# Designing a nanobody against a DUF2218 protein

The target is a DUF2218 domain-containing protein from Hyphomicrobiales: MPVSEARIQSEYAQRYVGQLCKHFQHKLPVEYRAGTPTATGHITFEFGSCDLVGEDEILTMRAVAETEDDLRRLEDVLARHLERFAFRDNPPIVWADAA

The starting binder is a nanobody: QVQLVESGGGSVQPGGSLRLSCVVSGYNIRILVGGWFRQVPGKGLEWVSGIDSETGDTYYADSVKGRFTISQDNAKNTVYLQMNSLKPEDTAMYYCAAIVEPPPTGSTSRYWGKGTQVTVSS

Predicted structure:
Amino acid sequence: MPVSEARIQSEYAQRYVGQLCKHFQHKLPVEYRAGTPTATGHITFEFGSCDLVGEDEILTMRAVAETEDDLRRLEDVLARHLERFAFRDNPPIVWADAA
Amino acid sequence: QVQLVESGGGSVQPGGSLRLSCVVSGYNIRILVGGWFRQVPGKGLEWVSGIDSETGDTYYADSVKGRFTISQDNAKNTVYLQMNSLKPEDTAMYYCAAIVEPPPTGSTSRYWGKGTQVTVSS
């Protein structure tokens, strides 16, 4: 299955995991775990899923989909929402394909 | 095309007030998040304040809390920054930024103004 990952530098990494999860939890299956050094989340979309980890001032978003088209769609959805929550620090969001 | 135009900058003495405006124009777009950044020449860009249009939530840098108030008029696609009790260290070029929906053609939804100068000095 196609996989892509973005690693975002932000002192608000854990906060962004929570904001993303709370935004989607009323619409989609979401698992969210807040933690002192590490926050984690998992969001299940109709066309793919995303794992979220916020730790050590790094937000990691790992997107998985069945097709390349669905993967690019998922990347766009995640990035657009993160850009909204990360207005303050405006971190670059760069996706890289992974295995 | 999305365009942001700031106004309201100028010179003021310490303790004074200024109100910045940022008009966001574009075909069939709305602001999702609006805000202000500032830059002193030779230094990095500093976030000042933000407002989420959907929730109405406002956010401020610690250095401006209690002195600055951000607001928005959705009917006019305009973001405001009321700056009170101004200090010399508030002297900077102030830039408006906004995230809009739907994003125009291309990938980015964030847009920047060209800036308005605020100078606080005796």

Numbering is sequential along each chain rather than by an antibody scheme. All structures and binding effects here are computed predictions, and none has been measured.

The site includes a helical stretch of the target (R80, E83, R84, F85, A86) and the following loop (F87, R88, N90). Initially, binder residues V33, F37, A97, I99 and R110 surround the target's F87 ring. The binder's D52 and E54 form salt bridges with target R84, its S109 hydrogen-bonds to target E83, and its framework residues F37 and W47 rest against target R88.

Replacements always refer to the binder, and each mutant is built from, and compared with, the best design so far.

## The loops facing the target's helix

The first mutant combines L32W in CDR1 with D52L in CDR2, and predicted affinity falls sharply. L32 has no lasting target contact, while D52 pairs with target R84. Leucine cannot form that salt bridge, but the mutant has no reliable modelled pose, so the cause remains uncertain. The starting design stays.

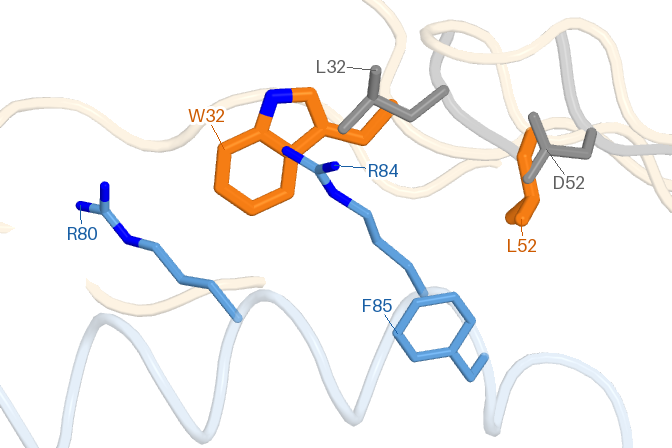
L32W and D52L near target R80, R84 and F85, with old side chains gray, new ones orange and target residues blue. Each close-up shows one of several predicted models, with close polar atoms joined by dashes; a bond that most other predictions lack is treated as absent in the text.

With P104L and T108Q in CDR3, the nanobody is predicted to bind more tightly. Neither original residue steadily touches the target, nor does L104. The longer Q108, however, lies against target R80 and R84 and hydrogen-bonds to E83 and the R80 backbone. Its amide can both donate and accept hydrogen bonds, which suits this charged surface. Binder L32 also settles against R84. The replacements share the credit, and both are kept.

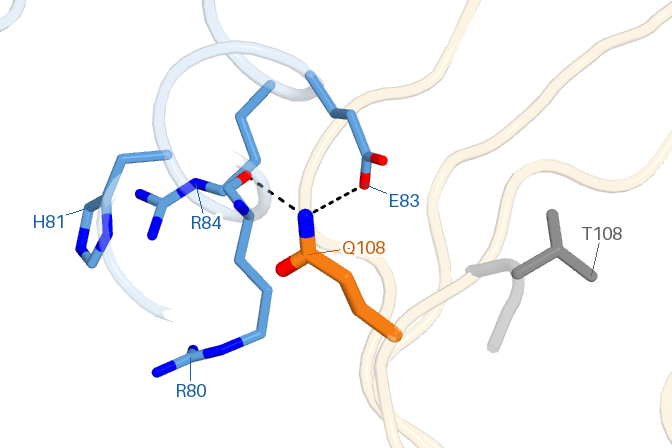
T108Q beside target R80, E83 and R84, with the old binder superimposed on the new pose.

## The pocket around target F87

Together, L32R, G34Y and R110L are predicted to destabilize the complex severely, and no convincing pose emerges. Binder R110 normally lies against target F87 and N90, hydrogen-bonding to N90 and the F87 backbone, which a leucine side chain cannot do. Tyrosine also adds bulk where G34 grazes F87, so there are several possible causes.

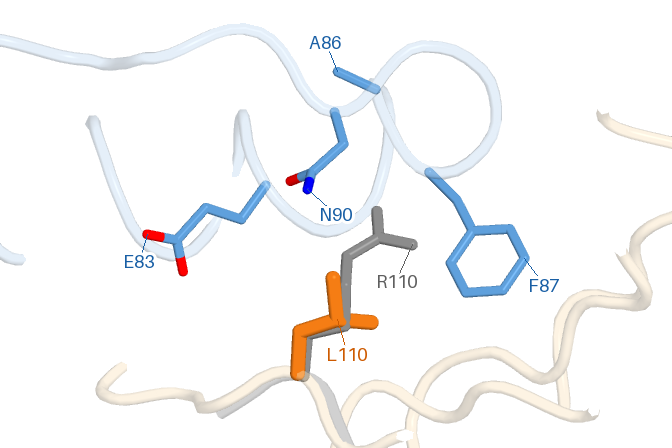
R110L beside target E83, A86, F87 and N90.

Predicted affinity drops steeply with V33W and I99E. Both original side chains pack against target R84 and F87, and the mutant cannot be placed with confidence. Tryptophan may overfill the space, while glutamate would bring a charge against a nonpolar ring.

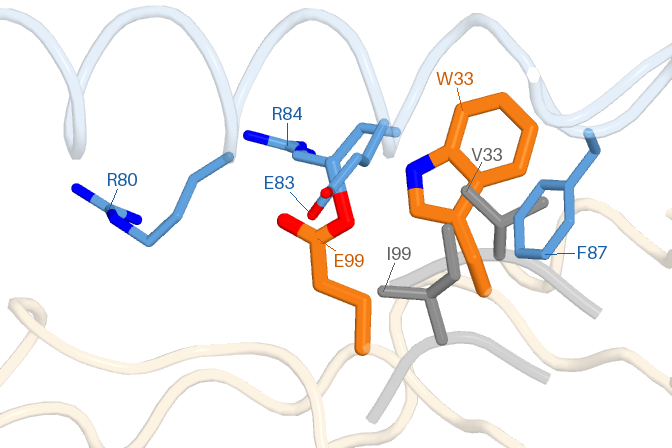
V33W and I99E near target R80, E83, R84 and F87.

The A97I, I99F mutant is predicted to bind far more weakly. Binder A97 and I99 both touch target F87, and their replacements are hydrophobic but larger. Crowding is a plausible explanation, though there is no dependable pose to confirm it.

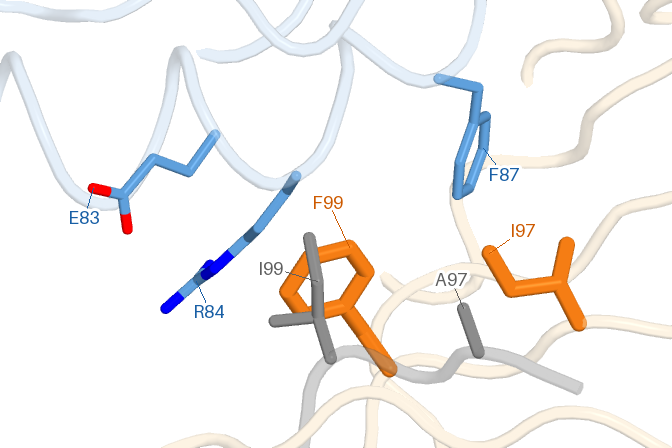
A97I and I99F near target E83, R84 and F87.

Combining G34H, G35R and R110K also brings a large fall in predicted affinity, leaving the binding mode unresolved. Both glycines skim target F87, where long or bulky side chains may not fit. Lysine keeps the charge of R110 but lacks the flat guanidinium group, so it may not reproduce the contacts with F87 and N90.

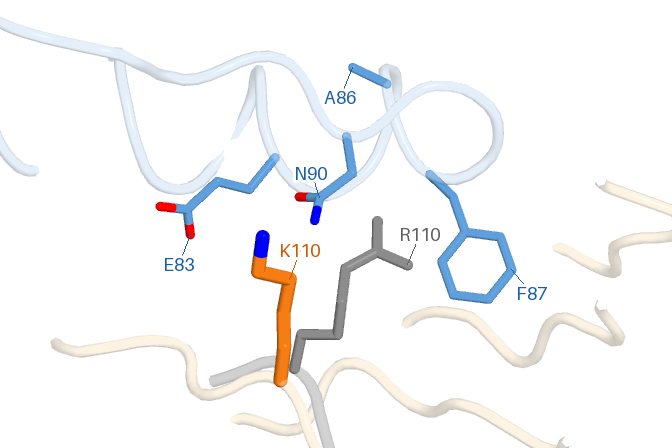
R110K beside target E83, A86, F87 and N90.

V33P with I99V is predicted to destabilize the complex greatly. Both positions pack on target R84 and F87 beforehand, and the new contacts are uncertain. Proline constrains the backbone and removes its amide hydrogen, while valine shortens the side chain at 99. Either could loosen the fit.

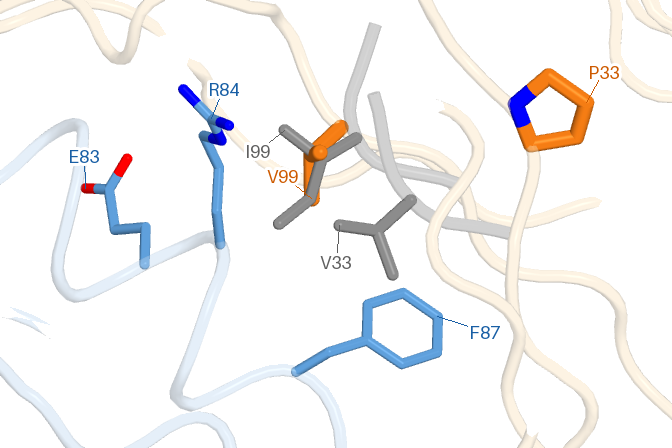
V33P and I99V near target E83, R84 and F87.

The mutant carrying L32Y and G35A is predicted to bind much more weakly, with no settled pose. Tyrosine replaces a leucine lying against target R84, and alanine adds a methyl group close to F87. Even that small addition might be too much, but it is not tested alone.

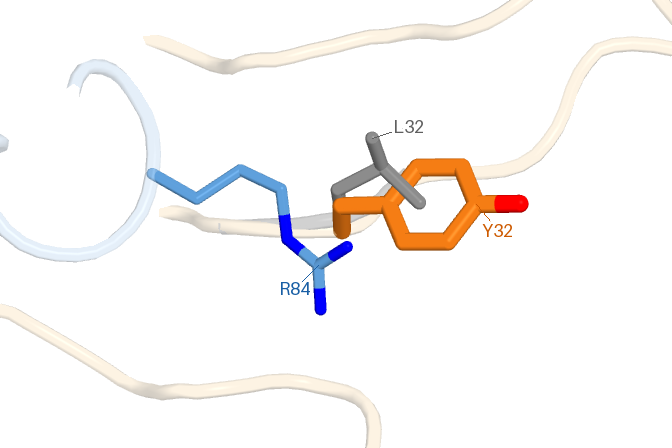
L32Y beside target R84.

With A98E and R110Q, predicted affinity plunges and the pose becomes unreliable. Binder A98 only brushes target F87, and glutamate adds size and charge there. Glutamine can hydrogen-bond but is shorter than arginine, and may not reach the F87 backbone and N90 as R110 does.

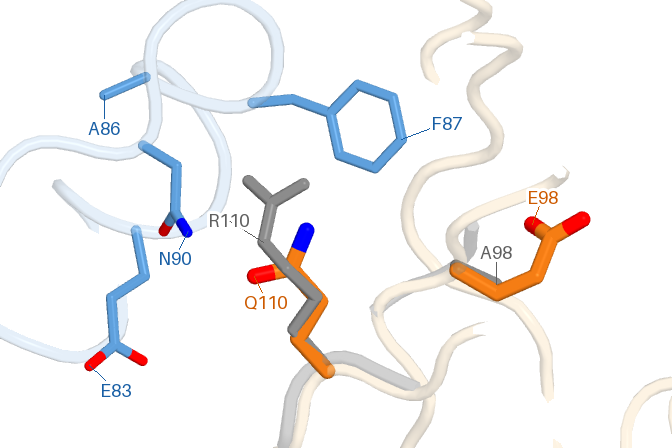
A98E and R110Q near target E83, A86, F87 and N90.

Pairing L32R with I99V is predicted to weaken binding greatly, again without a trustworthy pose. Arginine puts a positive charge where L32 meets the positive target R84, and valine may cover R84 and F87 less well than I99. Each has appeared before, but neither on its own.

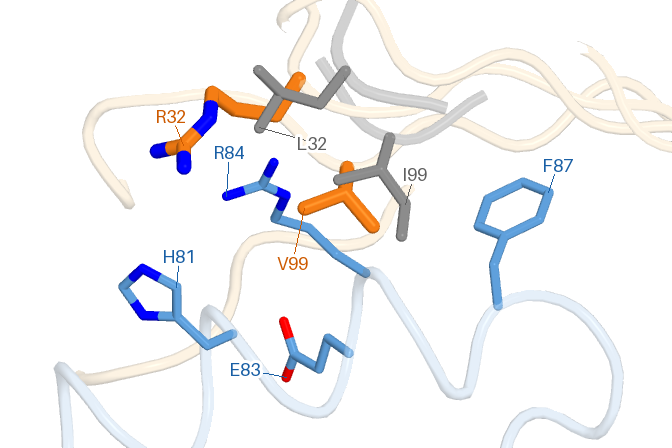
L32R and I99V near target H81, E83, R84 and F87.

L32G and G35L together are predicted to destabilize the complex heavily. The first removes the side chain that touches target R84, and the second adds one near F87. No clear pose results, but the outcome fits the idea that position 35 has little spare room.

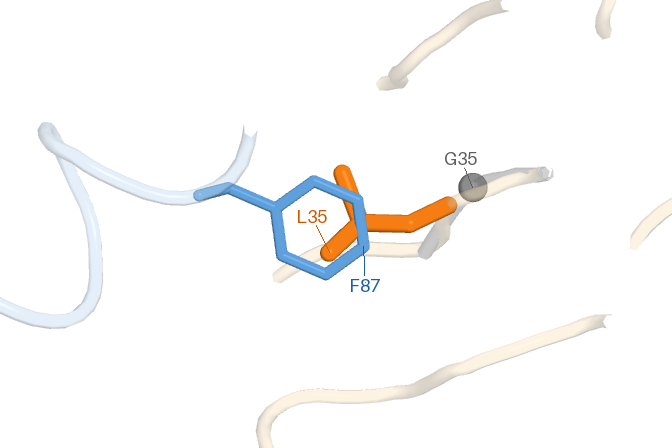
G35L beside target F87.

## CDR3 along target R80 to N90

For A98D with Q108Y, predicted affinity falls a long way and the new contacts cannot be established. Aspartate places a charge at the edge of target F87. Tyrosine removes the Q108 amide, and its rigid ring may be unable to reproduce the hydrogen bonds to target E83 and the R80 backbone.

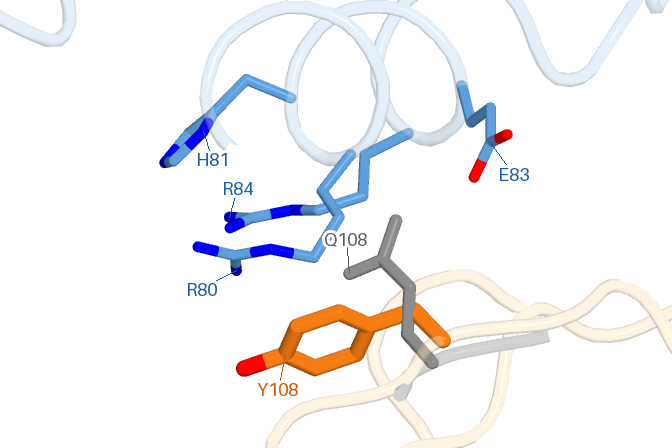
Q108Y beside target R80, E83 and R84.

I99L and S107T are predicted to stabilize the complex. Leucine has the same size and nonpolar character as isoleucine, and it preserves the packing on target R84 and F87. T107 just reaches target R80, where serine had no steady contact, while binder L32 loses its contact with R84. These small shifts do not clearly explain the gain. Both replacements carry forward.

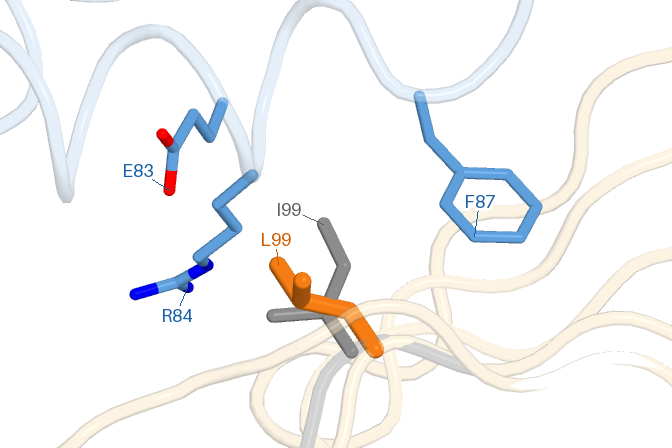
I99L beside target E83, R84 and F87.

The next mutant, L99N with R110M, is predicted to bind far more weakly and has no credible pose. Asparagine puts a polar amide where L99 packs on target R84 and F87. Methionine keeps much of the length of R110, but its side chain cannot donate a hydrogen bond to the F87 backbone.

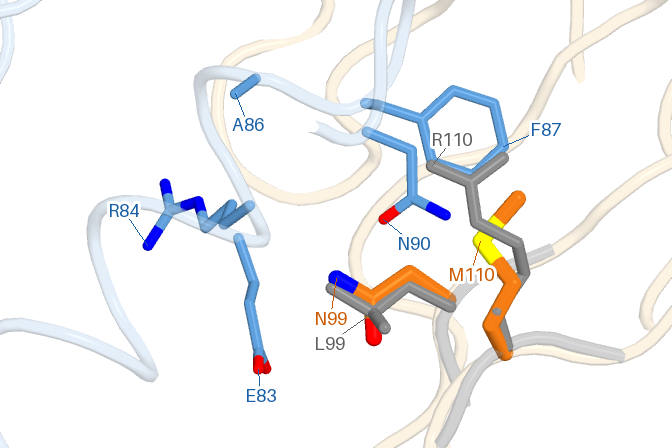
L99N and R110M near target R84, F87 and N90.

## CDR1 and CDR2 at target R84 and F85

L32W and D52L return, now on the best design so far, and predicted affinity rises. W32 packs against target R84, which L32 no longer touches, and a broad aromatic ring is a good partner for arginine. L52 trades the salt bridge with R84 for nonpolar packing on target F85.

Elsewhere, binder Y59 gains a hydrogen bond to target Q19, and Q108 gains one to R84. Binder E54 loses its salt bridge with R84, and F37 its contact with R88. This same pair sharply lowered predicted affinity in the starting design, so its effect appears to depend on the intervening CDR3 replacements. Both are kept.

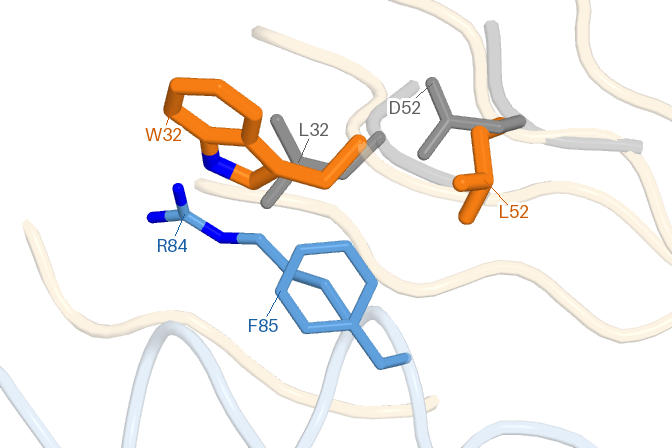
L32W and D52L beside target R84 and F85.

## Positions in and around the contact surface

The combination of N28G, L99I and S109G is predicted to bind more tightly, and it becomes the best design so far. Positions 28 and 109 have no steady target contact before or after. The restored I99 packs on target R84 and F87 without leucine's contact to E83, and binder W47 now touches F87. The glycines might let the loops adjust, but the contacts do not identify a cause.

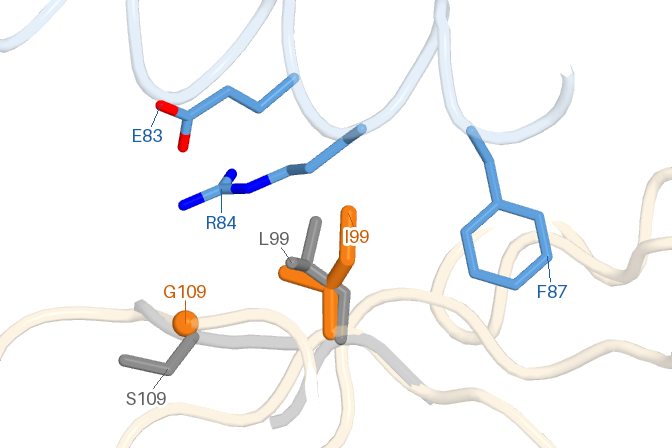
L99I and S109G near target E83, R84 and F87.

V100I and P102S leave predicted affinity essentially unchanged. Neither CDR3 position holds a contact with the target in either form. Binder Q108 gains packing on target R84 while I99 loses it, and the pair is not adopted.

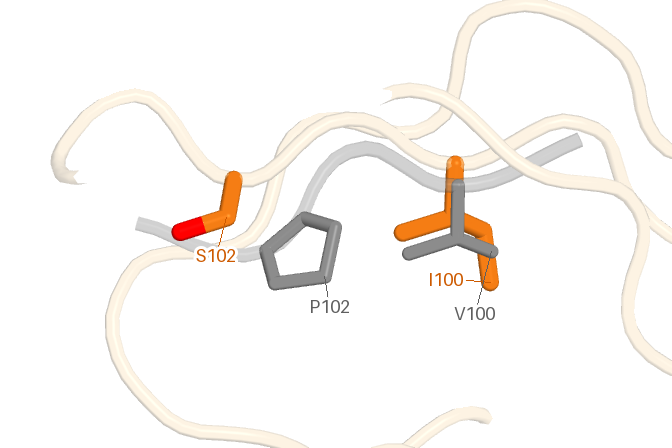
V100I and P102S, with no target residue close enough to draw.

G35P with Y59H is predicted to destabilize the complex severely, leaving no well-defined pose. Proline adds bulk and backbone rigidity where G35 skims target F87. Histidine is shorter than Y59, which by now only grazes target Q19. Every mutant that replaces G35 has fared badly, though always with other replacements present.

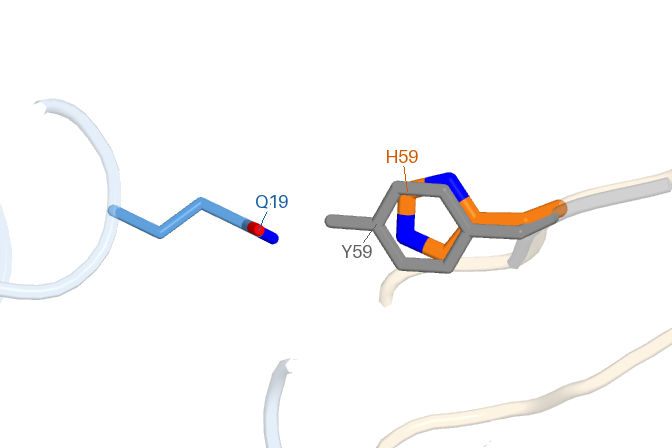
Y59H beside target Q19.

When P103L joins V100I and P102S, predicted affinity rises, and all three are kept. Since the other two together made little difference, the gain points to P103L, at least in their company. None of the three steadily touches the target, and binder I99 again loses its packing on R84. Removing a proline may let CDR3 take a more favorable shape, but direct contacts do not explain the result.

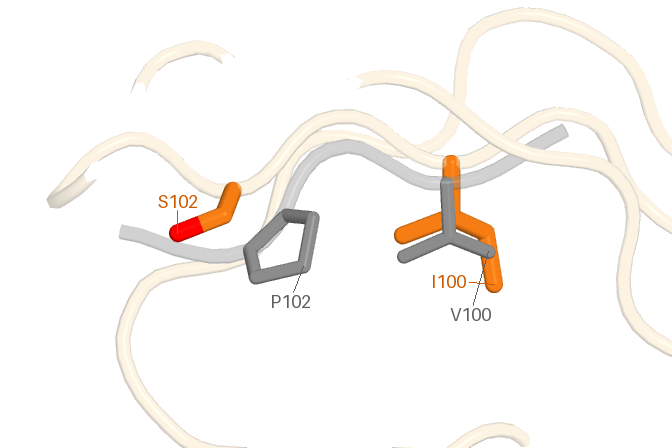
V100I and P102S in the mutant that also carries P103L, with no target residue close enough to draw.

## The whole interface

This last mutant is the best design overall: QVQLVESGGGSVQPGGSLRLSCVVSGYGIRIWVGGWFRQVPGKGLEWVSGILSETGDTYYADSVKGRFTISQDNAKNTVYLQMNSLKPEDTAMYYCAAIIESLLTGTQGRYWGKGTQVTVSS

It carries N28G, L32W, D52L, V100I, P102S, P103L, P104L, S107T, T108Q and S109G. It is predicted to bind far more tightly than the starting design, and its interface is modelled with confidence.

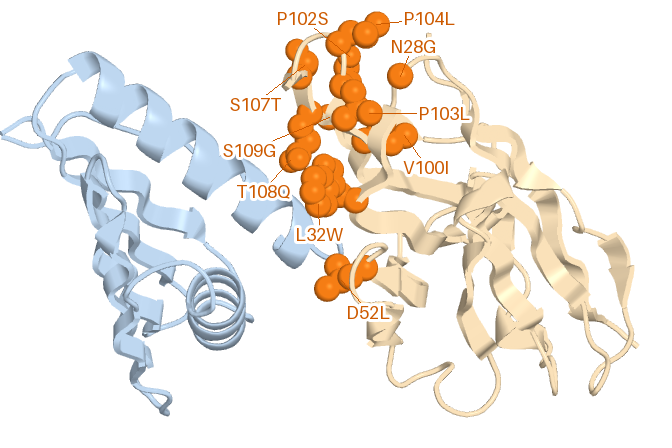
The final complex, with the target pale blue, the binder pale orange and side chains that differ from the start as orange spheres.

The predictions favor a close-fitting, largely nonpolar pocket for target F87, built from binder V33, F37, W47, A97 and isoleucine or leucine at 99. F37 and W47 also support target R88. Arginine is favored at 110, where it packs on F87 and N90 and hydrogen-bonds to the F87 backbone.

Along the helix, they favor glutamine at 108 for hydrogen bonds to target E83, R84 and the R80 backbone. Binder E101 forms a salt bridge with R80, and the G106 backbone hydrogen-bonds to it. Tryptophan at 32 against R84 and leucine at 52 against F85 are favored as a pair, but only with the remodelled CDR3. Loop positions without direct contact, such as 103, can matter too.

The predictions argue against replacing R110, enlarging G34, G35 or A97, putting acids at 98, or making the lining of the F87 pocket polar, bulkier or smaller. Because those replacements always came in combination, the overall pattern is firmer than the verdict on any single one.